Substitutions in an antibody Fv modelled against a Cyprinoidei pyrin domain-containing protein

Target sequence: MAFVSEHLLAALDDLDTDKLKRFKWHLKNHYCVSSAALEKADAPDTVDLMRKRFGPEEAVKIMVEILRKMNQNHVAEQLEDKHKQGQAECSTTDPAPDGAESKPIEGKLSVQRNTNII

Starting Fv: VH: EVQLVESGGGVVQPGRSLRLSCAASGFTFSKFGMHWVRQAPGKGLEWVAVISKKGNLKYYADSVKGRFTISRDNSKSTLYLQMNNLRAEDTAVYYCARNLQDYGGDYIILGDPLDYWGQGTLVTVSS VL: QSVLTQPPSVSAAPGQKVTISCSGSSSNIGSMFVSWYQQLPGTAPKLLIYDDDERASGIPDRFSGSKSGTSATLGITGLQTGDEADYYCGTQDESSRSKVFGGGTKLTVL

Co-folded model of the target and the binder:
Amino acid sequence: MAFVSEHLLAALDDLDTDKLKRFKWHLKNHYCVSSAALEKADAPDTVDLMRKRFGPEEAVKIMVEILRKMNQNHVAEQLEDKHKQGQAECSTTDPAPDGAESKPIEGKLSVQRNTNII
Amino acid sequence: EVQLVESGGGVVQPGRSLRLSCAASGFTFSKFGMHWVRQAPGKGLEWVAVISKKGNLKYYADSVKGRFTISRDNSKSTLYLQMNNLRAEDTAVYYCARNLQDYGGDYIILGDPLDYWGQGTLVTVSS
Amino acid sequence: QSVLTQPPSVSAAPGQKVTISCSGSSSNIGSMFVSWYQQLPGTAPKLLIYDDDERASGIPDRFSGSKSGTSATLGITGLQTGDEADYYCGTQDESSRSKVFGGGTKLTVL
């Protein structure tokens, strides 16, 4: 839970000023986030608005979707990977043996995943 | 004009089943997530379930998990609630309600307002 | 037991102002948008306010919403006898991953 906002912020921090403006445009026009709130929002403010509007789990899915629409597939993949790692840590209290699919992606600087193809 | 009309309520004994329907008109039903909300006589509102616009995602209140199933038929513009193993505490007026906004994907946003409601159908569970 | 706490009733005279509170926690009102609903006697609920302070279409500006910390407030000015109704706050609760409503407040206009 606490890590979701940090992962969302890290993704937006990888965007330059123009890309952040385009990201906010998607939020306003396709995801019902208030135009007045977004005009002055920096990256932390935008994360807070997304979490407030959508909740933590849906905010991640929506950010990934927008980033892919903007062709920021590497950022989208990084966010997905960090989120999966965070979920695996939270679910270790009584694990299914799992970890295989939730293993850290160390040794993999993912440039591409099959899900990142347009 | 947006209209939501619930049907299928009635009096049933504990342990029995009932299926509610909600007929939608006046809007493109397949573009909206839909909810069931109930209200016990003289009591407040209690959220029951939600289904995404395409029907791929569903969430339930803890009080009904495993007993109730929400579903929809977009070709008939109809929302359903299958209620199994009914209990006395399920006695309520059941409303269907529309999620305010269409999103770019098949999402459920629980914090969204419910902008249109039907008039409700009464379910009474008693021996 | 409602996750969100509202006073059971409030009353005021026509033309006056009333406020209705909705108290929650950091897992709901403190982190998520709040909506308000009006339920006139014998009718279905109607959306009044969403996103903490935005009026729904057709709702007069004498209805207002606000939020501070983990508490939300519905304000009604210029009270009319037609405002006599039950009022509910609603939001998402993160800890239970559910939609929650307050217990409701009955407004009586004397």

The site is mostly helical and includes H30–C32 and R51–E58. Initially, CDR-H3 covers Y31, C32, F54 and I62, while acidic Fv residues pair with R51, K52 and R53. Prefixes H: and L: mark the Fv heavy and light chains; unprefixed residues belong to the target. Numbering is sequential along each chain. All structures and outcomes are computed predictions, untested by experiment. Each trial is compared with the baseline, the best design up to that point.

Trial 1. The H:G104D substitution enhances predicted affinity and enters the baseline. The CDR-H3 glycine only grazes H30. In a shifted pose, aspartate hydrogen-bonds to H30, including backbone to backbone, packs against H30 and Y31, and forms a salt bridge with K69. H:Q101 also reaches R53. A polar side chain probably helps by engaging a surface that glycine leaves unused.

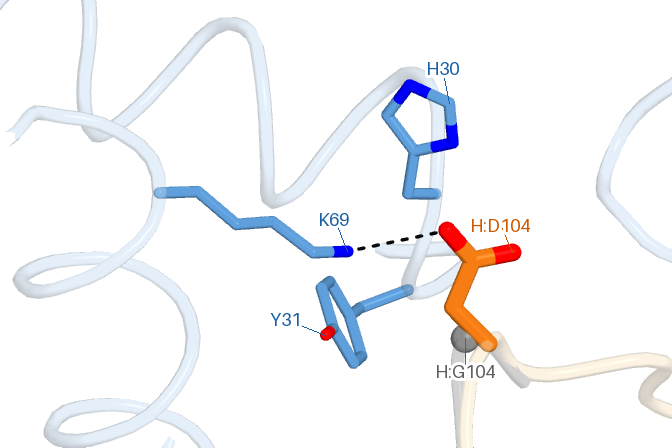
H:G104D near H30, Y31 and K69, with the old binder laid onto the new pose; close-ups show old side chains in gray, new ones in orange and target residues in blue. Here and below, any dashes link polar atoms that lie close in one sampled model; the text goes by what most predictions agree on, which may be fewer bonds.

Trial 2. The predicted binding outcome for L:Q92R is a wash, so the baseline stands. The CDR-L3 glutamine brushes F54 and G55, whereas arginine hydrogen-bonds to the F54 backbone. The Fv adopts a different pose, so this bond is not simply an addition to the existing interface.

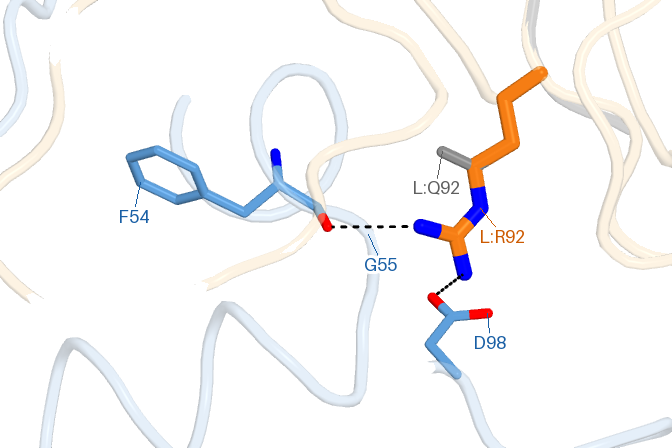
L:Q92R near F54 and G55, with the old binder laid onto the new pose.

Trial 3. The L:F33D variant's modelled grip is far looser than before, and it is discarded. The CDR-L1 phenylalanine lies against K52 and R53; with aspartate, the complex cannot be reliably placed. Although both target residues are basic, their long aliphatic stems may need a broad packing surface more than a short countercharge.

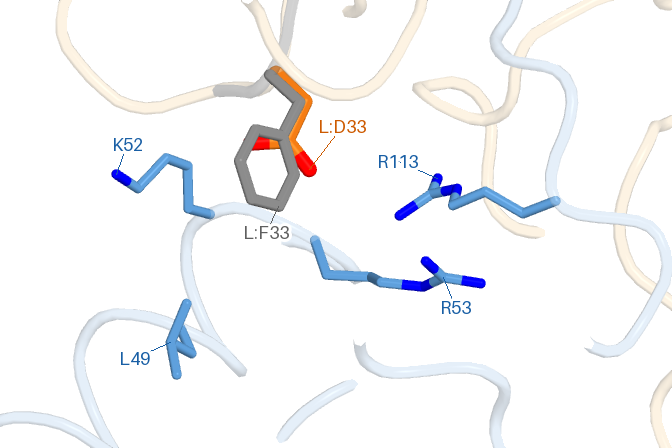
L:F33D near L49, K52 and R53, with the variant laid onto the earlier pose.

Trial 4. The H:Y103I substitution improves predicted affinity and is retained. In CDR-H3, tyrosine packs against Y31, C32 and F54; isoleucine keeps Y31 and C32 but leaves F54 as the pose adjusts. A compact hydrophobe may fit this patch more comfortably, though the contacts alone do not explain the gain.

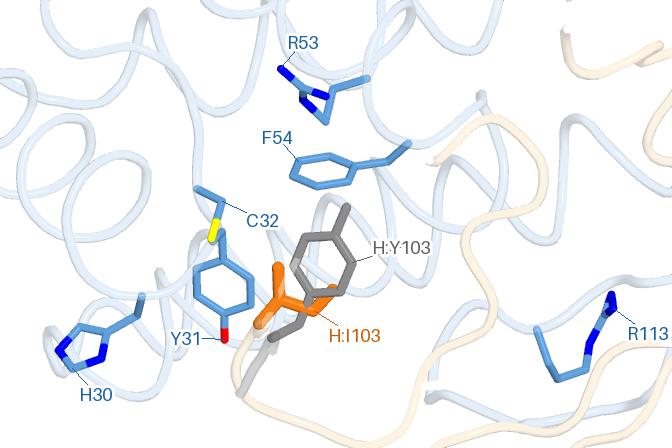
H:Y103I near Y31, C32 and F54.

Trial 5. For H:Q101Y, the computed binding outcome is a gain, and the variant becomes the baseline. Glutamine at this CDR-H3 position rests on C32. Tyrosine preserves that contact and both packs against and hydrogen-bonds to R53, plausibly because a ring with a hydroxyl suits arginine's flat, polar end. Elsewhere, L:D52 pairs with K52, which also comes near the like-charged L:K67.

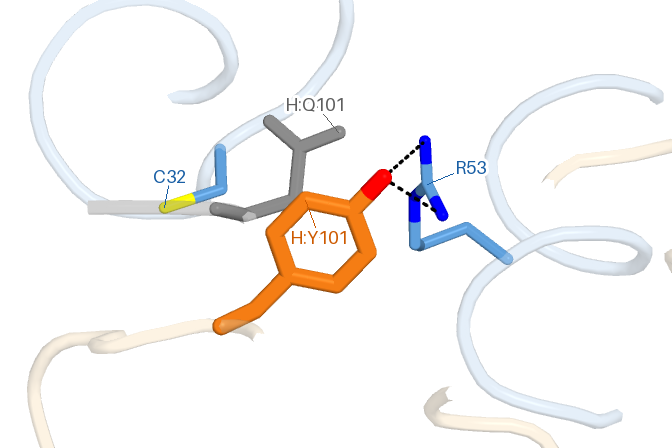
H:Q101Y near C32 and R53.

Trial 6. With L:Q92R on the updated baseline, the predicted grip is neither tighter nor looser, and glutamine stays. Arginine again replaces glancing contacts at F54 and G55 with a hydrogen bond to the F54 backbone. In the shifted pose, L:M32 gains packing on K52 while H:Y101 loses its hydrogen bond to R53, changes that may offset each other.

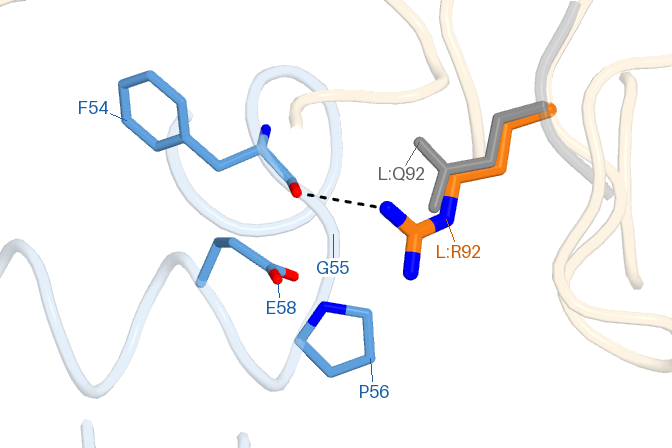
L:Q92R near F54, G55 and P56, with the old binder laid onto the new pose.

Trial 7. The H:N99R/L:D51E pair enhances predicted affinity, and both substitutions are carried forward. Neither asparagine nor arginine at H:99 in CDR-H3 touches the target consistently. In CDR-L2, aspartate's salt bridge with R53 gives way to glutamate's marginal contact with S34 and R53.

As the pose shifts, H:D112 takes up a salt bridge with R53, and L:F33 forms a backbone-to-backbone hydrogen bond with K52. The H:Y101–R53 hydrogen bond, H:Y107–E58 packing and L:D52–K52 salt bridge disappear. The benefit may be indirect, and neither substitution can be credited alone.

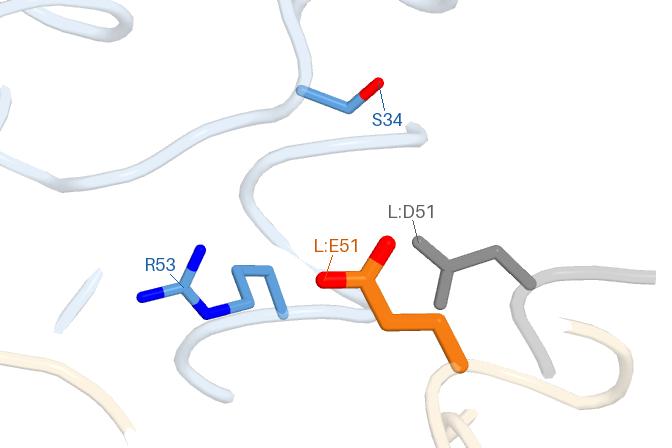
L:D51E near S34 and R53.

Trial 8. The binding outcome predicted for H:Y59W is a wash, and it is not adopted. The CDR-H2 tyrosine packs against L109, while the larger tryptophan settles on T115 and N116. The pose moves and H:Y107 reaches Y31. One packing arrangement appears to replace another of similar value.

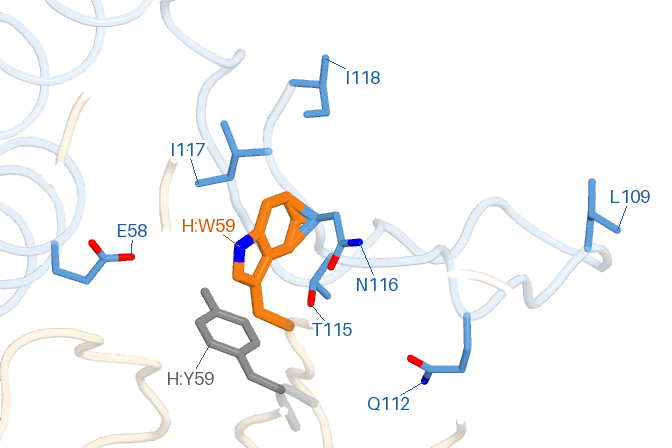
H:Y59W near L109, T115 and N116.

Trial 9. The H:L57Y variant's modelled grip is about the same, leaving the baseline unchanged. Leucine in CDR-H2 skims Q112, and tyrosine finds no lasting partner in the shifted pose. This position probably lies too far toward the rim for added bulk to matter.

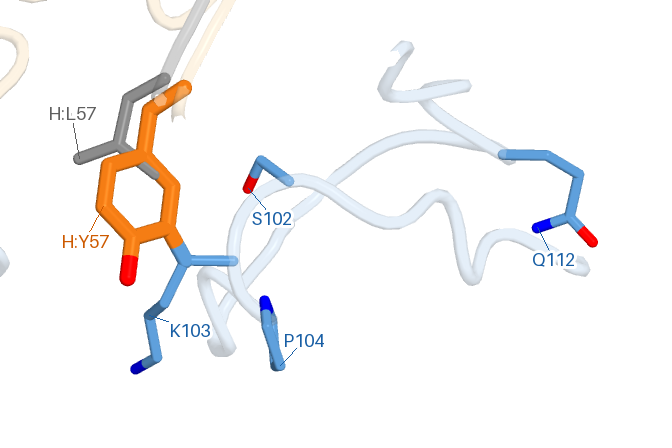
H:L57Y near P104 and Q112.

Trial 10. The L:M32E substitution sharply reduces predicted affinity and is dropped. The CDR-L1 methionine packs against G55, whereas the glutamate variant yields no dependable pose. Glycine leaves the target backbone exposed, and pressing a carboxylate against it may cost hydration without compensation, despite nearby R51 and K52.

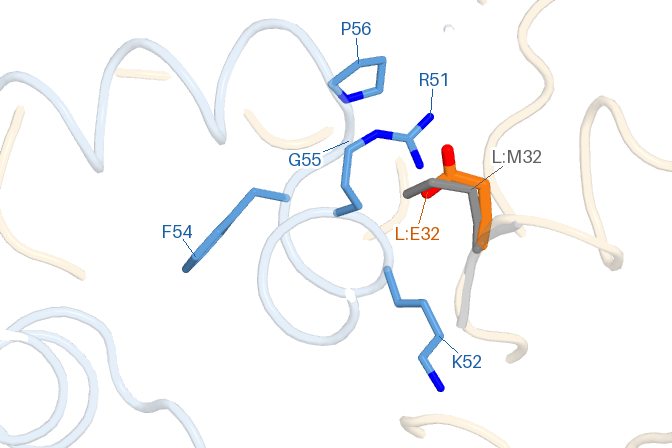
L:M32E near R51, K52 and G55, with the variant laid onto the earlier pose.

Trial 11. For H:D104R, the expected binding outcome is essentially even, and aspartate remains. Arginine preserves the hydrogen bonding to H30 and the packing on H30 and Y31 in a shifted pose, but replaces the K69 salt bridge with a like-charge approach. Tolerance of this reversal suggests that the gain in trial 1 owes more to the H30 region than to charge pairing.

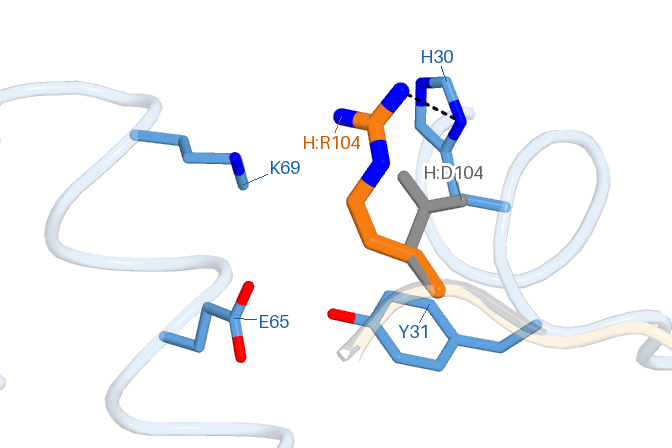
H:D104R near H30, Y31 and K69.

Trial 12. The H:Y59E variant's predicted grip is no tighter or looser than before, and it is set aside. The pose shifts, and glutamate makes no stable contact in place of tyrosine's packing on L109. That packing therefore seems to contribute little.

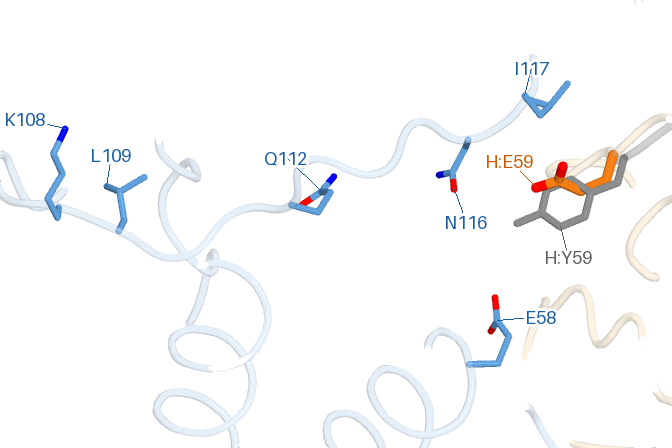
H:Y59E near K108, L109 and Q112.

Trial 13. The H:D104E substitution is neutral with respect to predicted affinity and is not kept. Glutamate retains aspartate's H30 contacts and K69 salt bridge. With the pose adjusted, the longer side chain loses Y31 packing and approaches the like-charged E65. As with arginine, the preserved H30 contacts may be what matters.

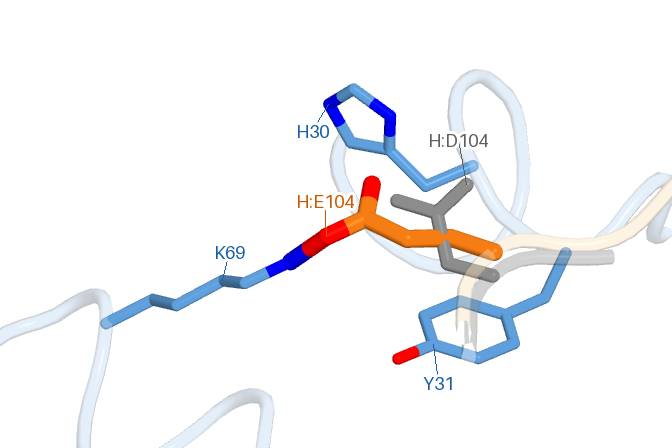
H:D104E near H30, Y31 and K69.

Trial 14. The computed binding outcome for H:Y101I/H:D104W is a large loss, so the baseline holds. Isoleucine packs against C32 and R53, as tyrosine does. Tryptophan keeps aspartate's contacts with H30 and Y31 but packs against K69 instead of forming a salt bridge. The pose shifts, and L:E51 pairs with R53. These largely preserved contacts do not explain the loss, which could arise from either substitution or both.

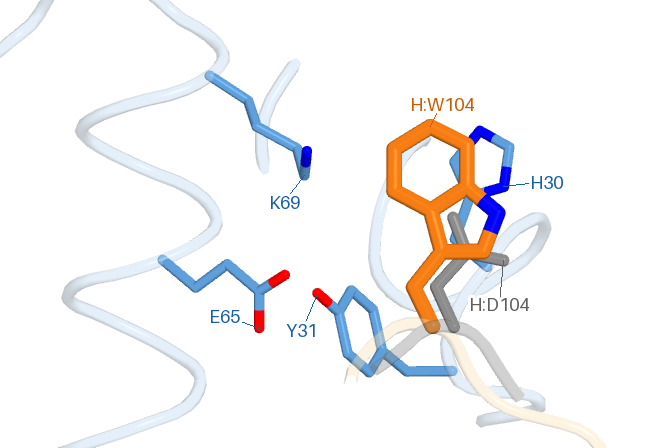
H:D104W near H30, Y31 and K69.

Trial 15. The H:Y59R variant's modelled grip is comparable to the baseline's, and tyrosine stays. Arginine gives up the L109 packing without finding a persistent partner, while the shifted pose brings L:M32 against K52. Similar outcomes with aromatic, acidic and basic residues suggest that H:59 is permissive.

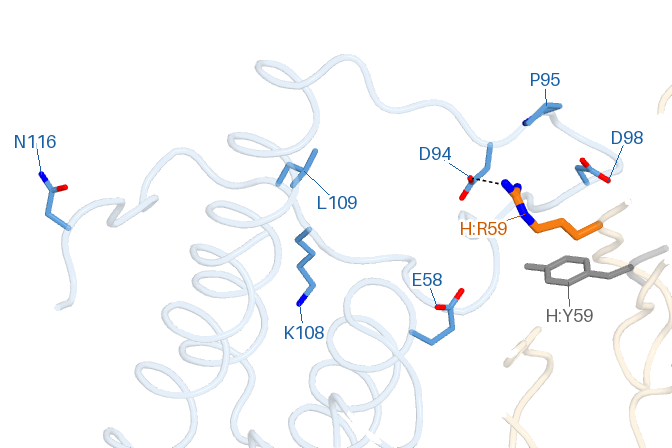
H:Y59R near E58, K108 and L109.

Trial 16. The H:Y101R/L:S96G pair greatly reduces predicted affinity and is discarded. Tyrosine's packing on C32 and R53 is replaced by an arginine close to the like-charged R53. In CDR-L3, glycine loses serine's faint contact with K108.

The pose shifts: H:D104 loses Y31 and K69, H:I109 moves from E58 to R53, H:Y107 reaches E58, and the H:G111 backbone hydrogen-bonds to that of R53. Repulsion and lost packing at H:101 are plausible causes, but an effect of the glycine cannot be excluded.

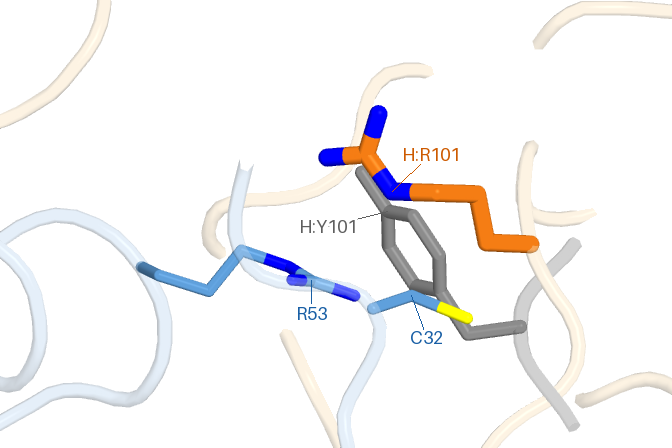
H:Y101R near C32 and R53.

The best design, from trial 7, carries H:N99R/H:Q101Y/H:Y103I/H:G104D/L:D51E. Its interface is confidently modelled, and it is predicted to bind far better than the starting Fv.

Final Fv: VH: EVQLVESGGGVVQPGRSLRLSCAASGFTFSKFGMHWVRQAPGKGLEWVAVISKKGNLKYYADSVKGRFTISRDNSKSTLYLQMNNLRAEDTAVYYCARRLYDIDGDYIILGDPLDYWGQGTLVTVSS VL: QSVLTQPPSVSAAPGQKVTISCSGSSSNIGSMFVSWYQQLPGTAPKLLIYEDDERASGIPDRFSGSKSGTSATLGITGLQTGDEADYYCGTQDESSRSKVFGGGTKLTVL

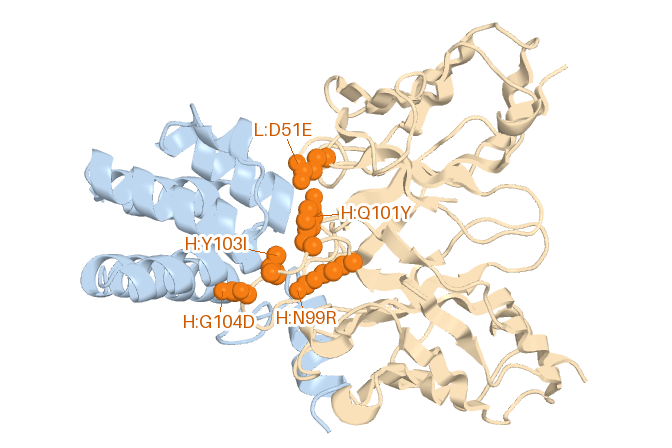
The final complex, with the target in pale blue, the binder in pale orange and side chains that differ from the start as orange spheres.

Against this target, the predictions favor an interface built on CDR-H3 and CDR-L1. They prefer tyrosine at H:101 across C32 and R53, a compact hydrophobe at H:103 against Y31 and C32, and a polar side chain at H:104 that engages H30, whether aspartate, glutamate or arginine. Nonpolar packing is favored at L:33, against L49, K52 and R53, and at L:32, against G55. H:R99 and L:E51 are supported only as a pair.

The final model also packs H:Y107 on K61 and I62 and H:I109 on F54 and E58, with salt bridges from H:D112 to R53, L:E94 to R51 and H:D62 to K108; none of these Fv positions is varied here. The substitutions tried at H:57, H:59 and L:92 offer no predicted advantage. The predictions argue against acids at L:32 or L:33, however basic the neighboring surface, and against replacing H:Y101, although that evidence comes only from double substitutions.